# Side-chain recognition between a minibinder and a monooxygenase

The target is an antibiotic biosynthesis monooxygenase from Flavobacteriaceae.

Target sequence: MGLSNCETNKENELLDRISKLENEGQLVVQIAELVIDPNKLEAYTVLLQEGIKASVEIEPGVLSLYAMADKEQPNKITVVEIYAGMAAYESHITSPHFLKYKNGTLAMVESLVLTRTIPIIFAAKSN

Starting minibinder: MSEELKRLKELFAKYGEEGEKLFDLVVSNYKKYMSDEDDEEELIEFLEIAINIYIFFRKKHGKNGGSLSSYFF

In silico complex, binder last:
Amino acid sequence: MGLSNCETNKENELLDRISKLENEGQLVVQIAELVIDPNKLEAYTVLLQEGIKASVEIEPGVLSLYAMADKEQPNKITVVEIYAGMAAYESHITSPHFLKYKNGTLAMVESLVLTRTIPIIFAAKSN
Amino acid sequence: MSEELKRLKELFAKYGEEGEKLFDLVVSNYKKYMSDEDDEEELIEFLEIAINIYIFFRKKHGKNGGSLSSYFF
């Protein structure tokens, strides 16, 4: 009986917020596909990590930024982006920490494709 | 507003409503996230970064390209 948690269940907090915003039709869900100059990949990765960390920590409307590299061609990078709404997205791409990332990486990016998506489901294991 | 900021605002305005929105968002976010609001030189630097990135992507995608959000990540 002592399993009740009345105020802090952090493992569900993100998903609860995403569900509410999805039900209201407000989420912006986007996939970025980048090809990075292989000779600059290590430097790019540092800047990407710094930009994503700052964004998630500072901006309440940046709900999730997951970046991953293709295992066989690690300069092919995919970022899954979830924002609380269009205003949150527009605020993100004009923030100082984003502008630092973009300015510092512009010459490293050989191609960028952005796809706006309609989410089907977001699920994560609780424990 | 300083003369430098006024000239930058006019530069952004040359790109219509999209440019004006970009200017306002950069200024608003600078004030929200940066604690040294009296450092106008730093704000000008971010504005110059933003407009240069916007111009770069507009040239790459043509001036009939998509919305502001189509050019960034």
């Amino acid at each position: 009986m002592g399993l009740s948690n009345c105020e802090t269940n952090k493992e569900n907090e993100l998903l609860d917020r995403i569900s509410k915003l999805e039900n209201e039709g407000q989420l912006v869900v986007q996939i970025a596909e980048l090809v990075i100059d292989p000779n600059k990949l290590e430097a790019y990765t540092v800047l990407l990590q710094e930009g994503i960390k700052a964004s998630v920590e500072i901006e309440p409307g940046v709900l999730s930024l997951y970046a991953m590299a293709d295992k066989e061609q690690p300069n092919k990078i995919t970022v899954v982006e979830i924002y609380a709404g269009m205003a949150a997205y527009e605020s993100h791409i004009t923030s100082p920490h984003f502008l630092k990332y973009k300015n510092g990486t512009l010459a490293m990016v050989e191609s960028l494709v952005l796809t706006r998506t309609i989410p089907i489901i977001f699920a994560a294991k609780s424990n | 507003m300083s003369e430098e900021l006024k000239r930058l605002k006019e530069l952004f305005a040359k790109y219509g409503e999209e440019g004006e929105k970009l200017f306002d968002l950069v200024v608003s976010n600078y004030k929200k996230y940066m604690s040294d609001e009296d450092d106008e030189e730093e704000l000008i630097e971010f504005l110059e970064i933003a407009i240069n990135i916007y111009i770069f992507f507009r040239k790459k995608h043509g001036k009939n390209g998509g919305s502001l959000s189509s050019y960034f990540f």

All structures here are computed, as is the direction of every change in binding, and none has been checked by experiment.

## The C-terminal loop and the two contact helices

Trial 1 introduces F46K and F73Y into the starting design, the first incumbent, and underperforms it by a wide margin in silico. On binder helix 3, Lys46 still lies against target Pro96 and Leu99, but brings a charge to a nonpolar patch. At the binder's C-terminus, Tyr73 gives up the phenylalanine's contacts with target Ala32, Leu34 and Val79 and meets Ile93 and Phe98 instead. Binder Ser69 also loses its backbone hydrogen bond to target Tyr89. Either added polar group could be costly.

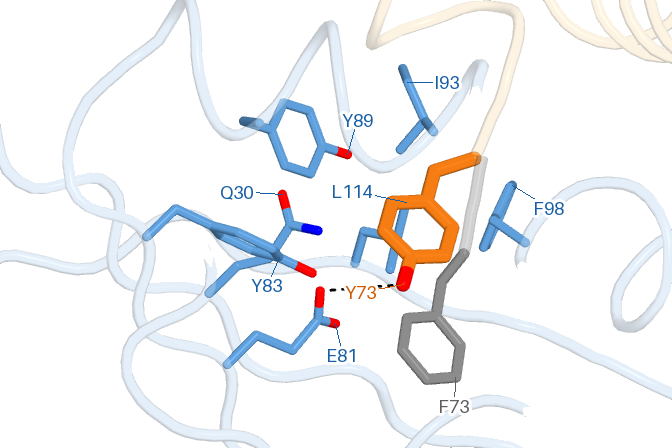
F73Y near target Glu81, Ile93, Phe98 and Leu114, with the old side chain in gray, the new one in orange and target residues in blue. Each close-up shows one of several predicted models, with close polar atoms joined by dashes; the description keeps to bonds found in a majority of the models.

Trial 2, with V26L, Y30A, F46M and F56Y, is far inferior by the score. On binder helix 2, Leu26 keeps the valine's contact with target Thr94 but loses Leu99, and Ala30 gives up a marginal contact with target Pro96. Binder Met46 and Tyr56 retain their predecessors' partners. Looser packing around target Pro96 and Leu99 may contribute, though the contacts change little for so large a drop.

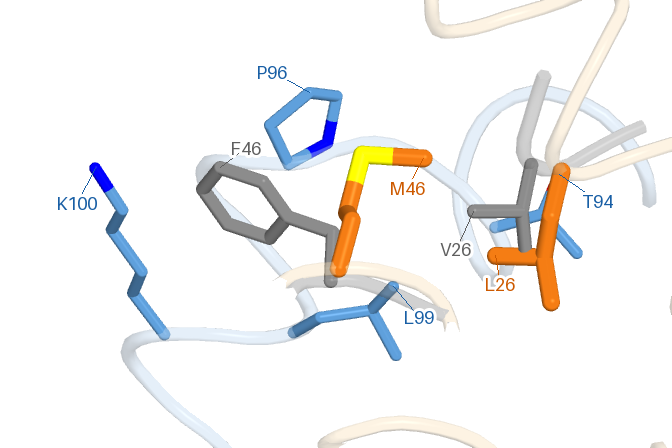
F46M and V26L beside target Thr94, Pro96 and Leu99.

Trial 3 combines L25N, F46H, S70G and F73A and underperforms heavily in silico. Binder Ala73 keeps a backbone hydrogen bond to target Lys102 and a contact with Leu114, but a methyl group cannot span Ala32, Leu34, Val79 and Glu81 as the ring does. Binder Asn25 and His46 put more polar groups against the same partners, while position 70 stays peripheral. The vacated pocket is a plausible cause.

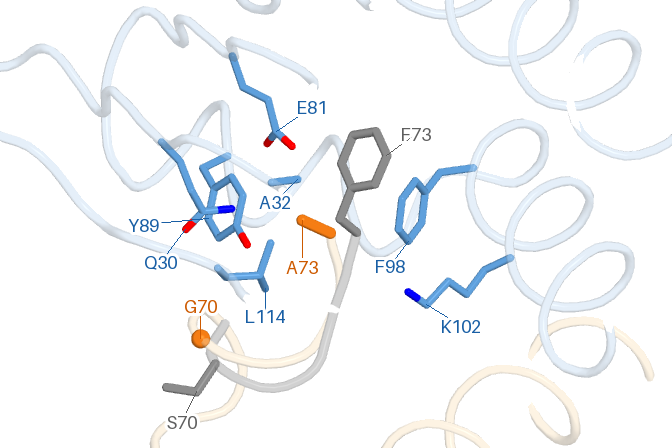
F73A and S70G among target Ala32, Glu81, Lys102 and Leu114.

With N29L, I53V, L68D and F73T, trial 4 is much inferior by the score. The model cannot place this binder reliably, so only the old contacts offer clues. Binder Asn29 hydrogen-bonds to target Ser91 and Thr94, which a leucine side chain cannot do, and threonine is a small, polar replacement for Phe73. Binder Ile53, against target Lys102, is also shortened, and Leu68, at the edge of target Ile93, becomes charged.

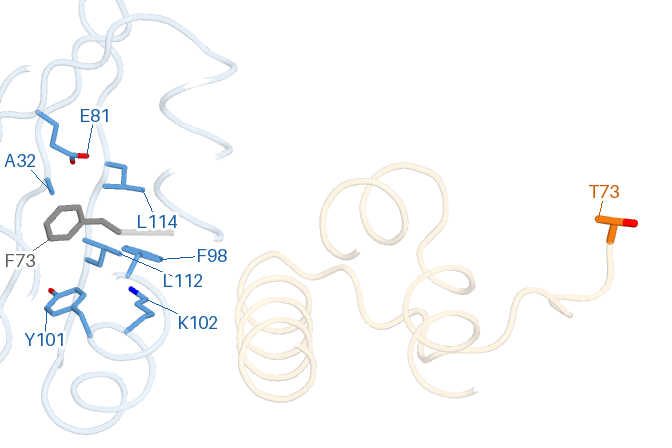
F73T laid onto the incumbent's pose, near target Ala32, Glu81, Phe98 and Leu114.

Trial 5 makes F46Y, F57I, F72N and F73Y and plainly underperforms in silico. Binder Ile57 loses the phenylalanine's packing against target Lys102 and Leu106, while Tyr46 keeps its partners. The loop rearranges: binder Asn72 hydrogen-bonds to target Tyr89, and Tyr73 shifts toward target Leu48, Leu65, Phe98 and Tyr101, bonding to His92. These new bonds may not repay the burial of polar groups.

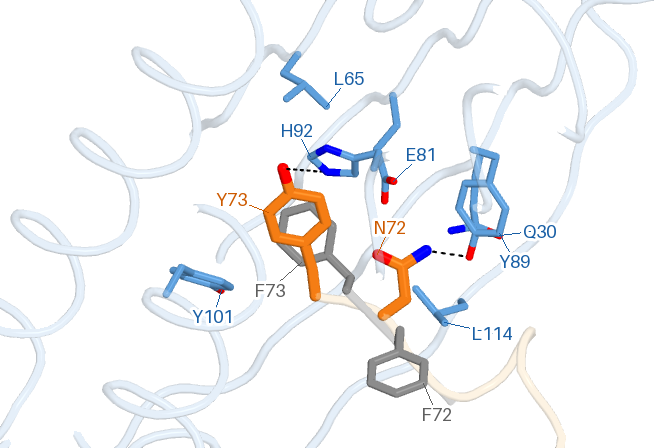
F73Y and F72N among target Leu65, Tyr89, His92 and Tyr101.

## Contacts along the target surface from Tyr89 to Asn103

K21Y, V26I, N29T and S69F leave trial 6 far inferior by the score. Binder Tyr21 replaces a salt bridge to target Glu90 with a hydrogen bond and packing. Binder Thr29 still bonds to target Thr94 but no longer to Ser91, and Ile26 loses target Leu99. Binder Phe69 spreads over target Met86, Tyr89, Glu90 and Ile93 without the backbone bond to Tyr89. The added packing seems a poor exchange for the lost polar contacts.

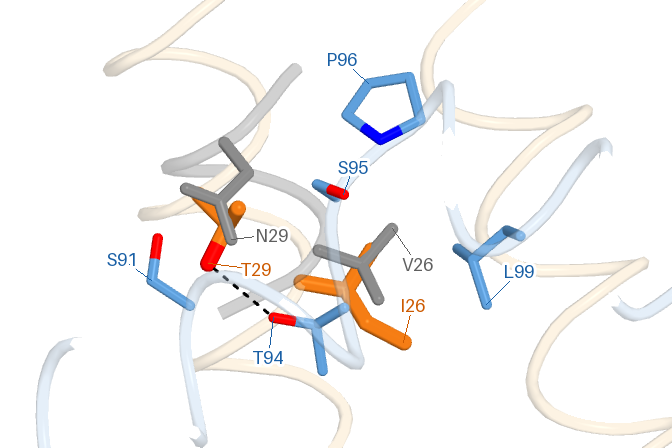
N29T and V26I beside target Ser91, Thr94, Ser95 and Leu99.

Trial 7 carries E18D, K21R, V26T and I49D, and it underperforms markedly in silico. Binder position 18 stays clear of the target, and Arg21 preserves the salt bridge to target Glu90. The losses gather at target Leu99: binder Thr26 only grazes it, Asp49 leaves it while keeping target Asn103, and binder Phe46 loses it too. A carboxylate is probably ill suited to covering this leucine.

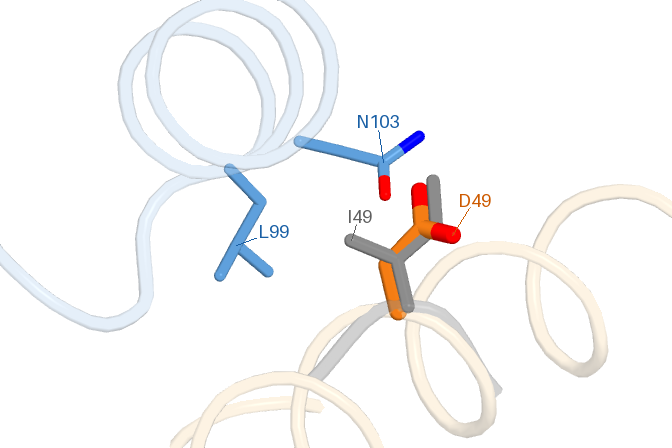
I49D next to target Leu99 and Asn103.

Trial 8 tests L22S, V26Y, K32T and S69V and is inferior by the score, by a large margin. No dependable binding geometry emerges. In the incumbent, binder Leu22 and Lys32 only brush the target, Val26 rests on target Thr94 and Leu99, and Ser69 meets target Tyr89. Tyrosine may be too bulky at 26, and serine at 22 might weaken the binder's own packing, but both are conjectures.

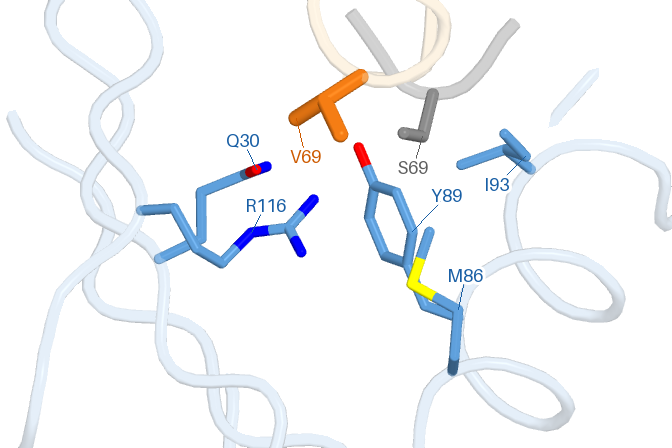
S69V laid onto the incumbent's pose, near target Met86, Tyr89 and Ile93.

In trial 9, L25E, N29D, I49L and L68F together underperform severely in silico. The contacts do not explain this. Binder Glu25 still touches target Thr94, Asp29 still bonds to target Ser91 and Thr94, Leu49 keeps its partners, and Phe68 gains packing on target Ile93 and Thr94. One possibility is the cost of stripping water from the new carboxylates, close to the target's acidic Glu90.

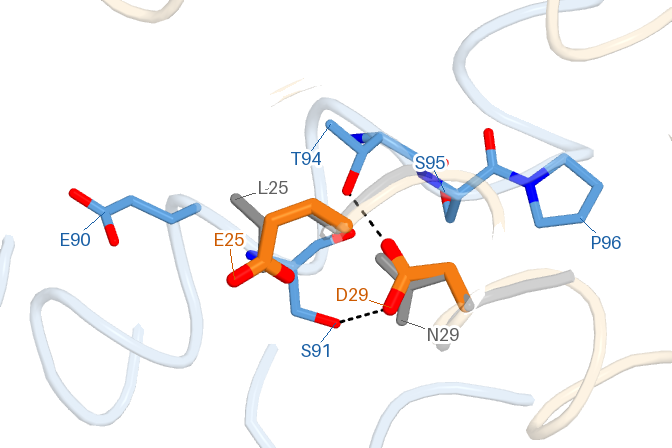
N29D and L25E near target Glu90, Ser91, Thr94 and Ser95.

Trial 10, comprising M34E, S35P, F46D and S69D, is greatly inferior by the score. Its position on the target is uncertain. Binder Met34 and Phe46 both cover target Pro96 in the incumbent, so making both acidic presumably spoils a nonpolar patch. Binder Pro35 could also constrain its loop, and the effect of Asp69 cannot be separated.

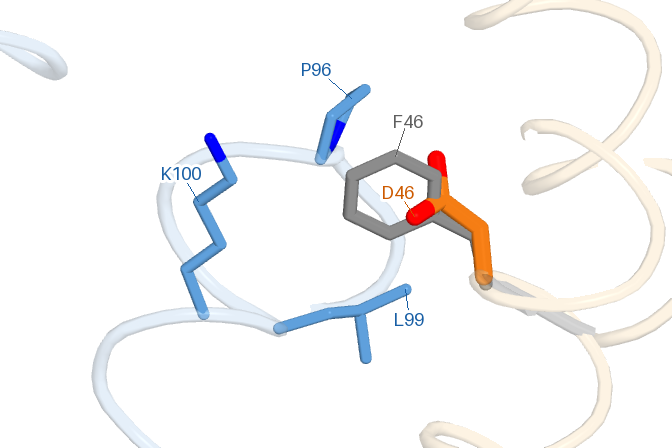
F46D laid onto the incumbent's pose, beside target Pro96, Leu99 and Lys100.

## Helix 3 and the adjoining loop

Trial 11 brings in I49M, F56Y, H61Y and F72S and outperforms the incumbent in silico. Flexible binder Met49 keeps target Leu99 and Asn103 and adds Lys100, while Tyr56 stays on target Leu106. Binder Tyr61 hydrogen-bonds to the backbone of target Leu112, where histidine made no lasting contact. Binder Ser72 trades ring packing on target Ile93 and Phe98 for hydrogen bonds to Glu81 and Tyr83.

Nearby, binder Asn52 gains a bond to target Asn103, and binder Lys60 one to the backbone of target Glu110. The gain probably comes from extending the polar contacts while keeping Leu99 covered, although no substitution is isolated. All four are carried forward in the new incumbent.

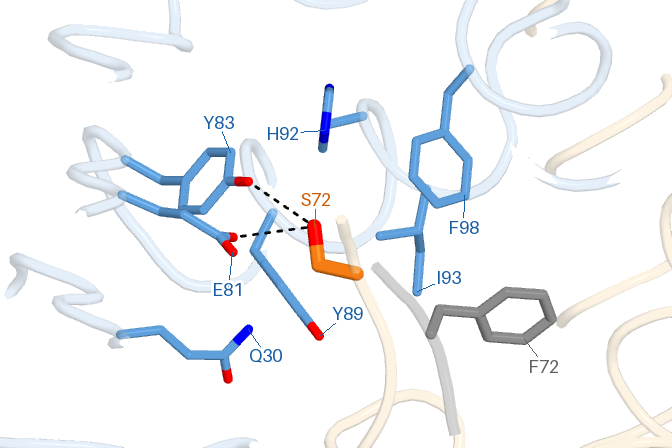
F72S among target Glu81, Tyr83, Tyr89, Ile93 and Phe98.

Trial 12 adds F57E and S69E, and the result is superior by the score. Binder Glu57 exchanges packing on target Lys102, Leu106 and Leu112 for a salt bridge to Lys102, and binder Ile53 picks up Leu106. Unlike the isoleucine of trial 5, glutamate offers the lysine a complementary charge. Binder position 69, only loosely engaged since trial 11, now hydrogen-bonds through its backbone to target Tyr89 and Arg116. Either substitution may account for the gain, and both join the incumbent.

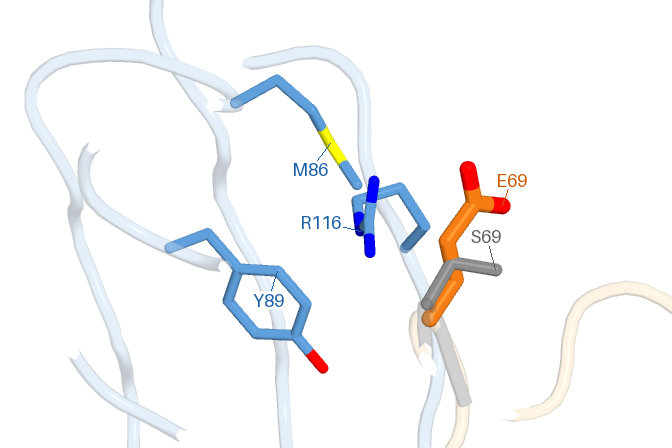
S69E near target Met86, Tyr89 and Arg116.

Y61L and E69K make trial 13 clearly inferior by the score. Binder Leu61 loses the tyrosine's packing on target Ser111 and Leu112 and its hydrogen bond. Binder Tyr56 and Lys60 also lose their bonds to the target backbone, suggesting that this end of helix 3 engages as a unit. Binder Lys69 touches target Met86 and keeps the backbone bond to Arg116, but loses Tyr89 and brings a like charge near the arginine.

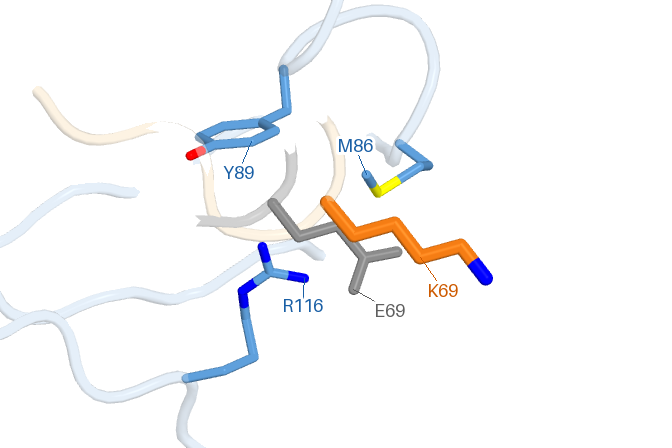
E69K near target Met86, Tyr89 and Arg116.

## The surroundings of target Ile93, Thr94 and Pro96

Trial 14 applies V26T, N29S, F46T and E69D and is about level with the incumbent by the score, so it is not retained. Binder Thr26 loosens from target Thr94 and Leu99, Thr46 touches only target Pro96, and Asp69 keeps only the backbone bond to target Arg116. Binder Ser29, however, still hydrogen-bonds to target Thr94 and the Ser91 backbone. New contacts from binder Leu25 to target Glu90 and Thr94, and from binder Tyr33 to target Glu59, may compensate. Neither Val26 nor Phe46 appears indispensable.

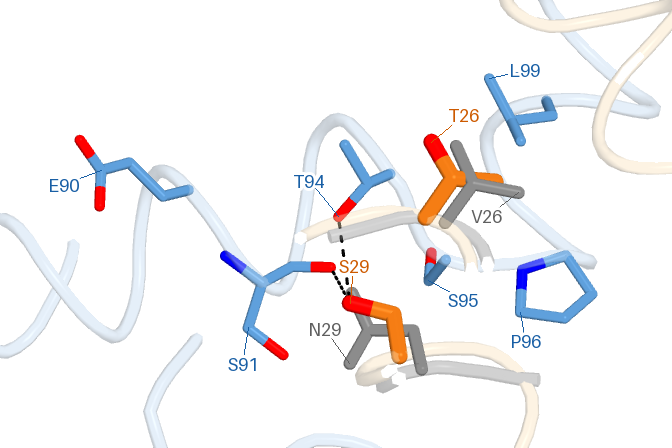
N29S and V26T beside target Ser91, Thr94 and Leu99.

With E42D and Y71L, trial 15 performs much like the incumbent in silico and does not replace it. Binder position 42 stays off the interface. Binder Leu71 reproduces the tyrosine's backbone bond to target Tyr89 and its packing on Ile93, so the ring seems optional. Some helix 3 contacts disappear, and binder Phe73 regains target Val79, with little net effect.

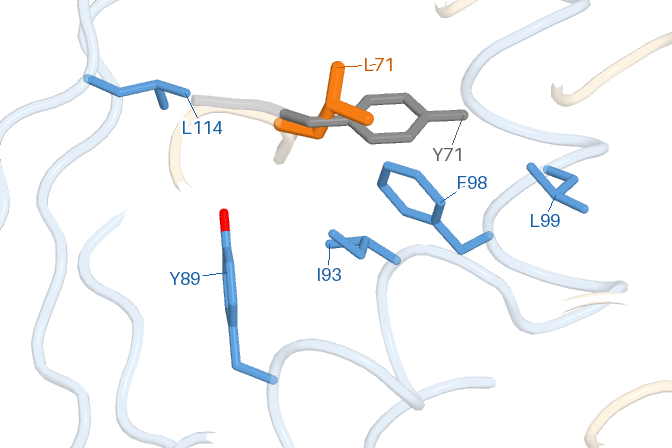
Y71L near target Tyr89, Ile93 and Phe98.

Trial 16 pairs V26T with F46S and underperforms in silico. Binder Thr26 again makes only glancing contact, while Ser46 abandons target Pro96 and Lys100 and scarcely reaches Leu99. Threonine at 46 still holds Pro96 in trial 14, so its extra methyl group may matter, although that design also differs at positions 29 and 69.

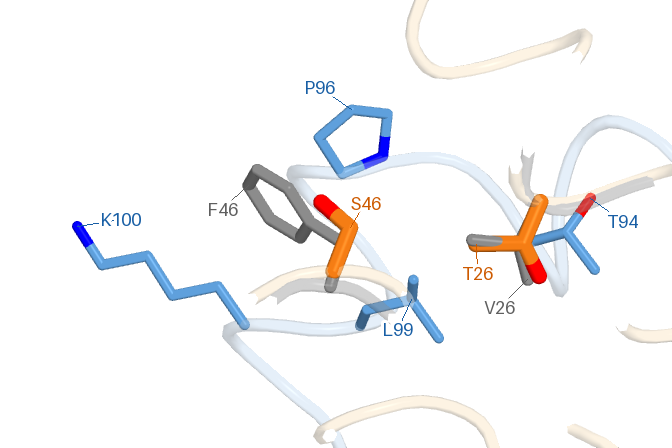
F46S and V26T beside target Thr94, Pro96, Leu99 and Lys100.

Trial 17, with L25F and S70N, is inferior by the score. Binder Phe25 extends from target Thr94 onto Glu90, whose salt bridge with binder Lys21 disappears, and binder Met49 loses target Lys100. Binder Asn70 remains peripheral. The larger ring may displace a useful ion pair.

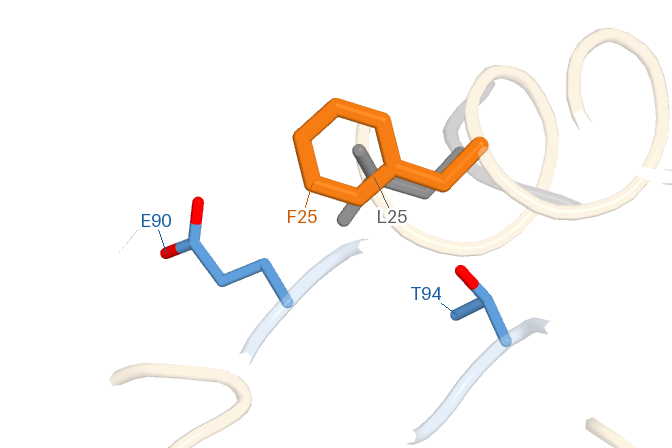
L25F beside target Glu90 and Thr94.

## The whole interface

The best design overall comes from trial 12 and carries I49M, F56Y, F57E, H61Y, S69E and F72S. It outperforms the starting design in silico, and its interface is predicted with confidence.

Final minibinder: MSEELKRLKELFAKYGEEGEKLFDLVVSNYKKYMSDEDDEEELIEFLEMAINIYIYERKKYGKNGGSLESYSF

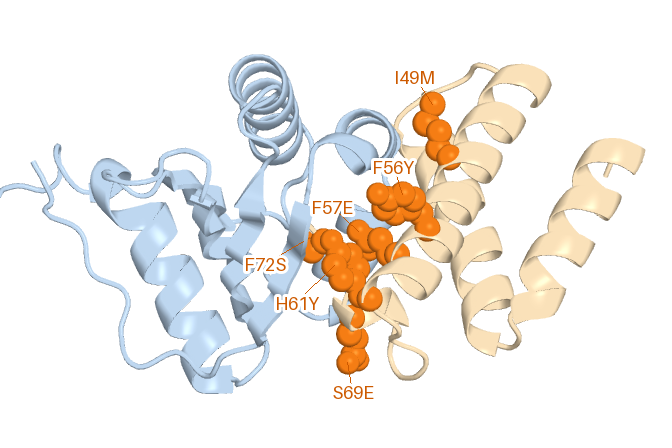
The final complex, with the target in pale blue, the binder in pale orange and the side chains that differ from the start as orange spheres.

Because every trial changes several residues, the preferences at single positions remain inferences. The predictions favor nonpolar cover for target Pro96 and Leu99, supplied by binder Val26, Tyr33, Met34, Phe46, Met49 and Ile53. They also favor phenylalanine at binder position 73, which in the final model sits among target Leu48, Ile52, Leu65, His92, Phe98 and Tyr101. Its exact partners vary between models, but every design that replaces it underperforms.

Around these patches, the predictions favor matched polar groups. Binder Lys21 pairs with target Glu90, and binder Glu57 with target Lys102. Target Ser91 and Thr94 suit a neutral hydrogen-bonding residue at binder position 29, asparagine or perhaps serine, and target Glu81 suits the small hydroxyl-bearing Ser72. Binder Tyr56, Lys60 and Tyr61 bond to the target backbone between Leu106 and Leu112, while the loop around binder Glu69 uses its own backbone to hold target Tyr89 and Arg116.

The predictions disfavor designs that put charge at binder positions 46 or 49, acids at 25 and 29, or a bulky ring at 25, as well as those that shorten Phe46 to serine or remove Tyr61 while reversing the charge at 69.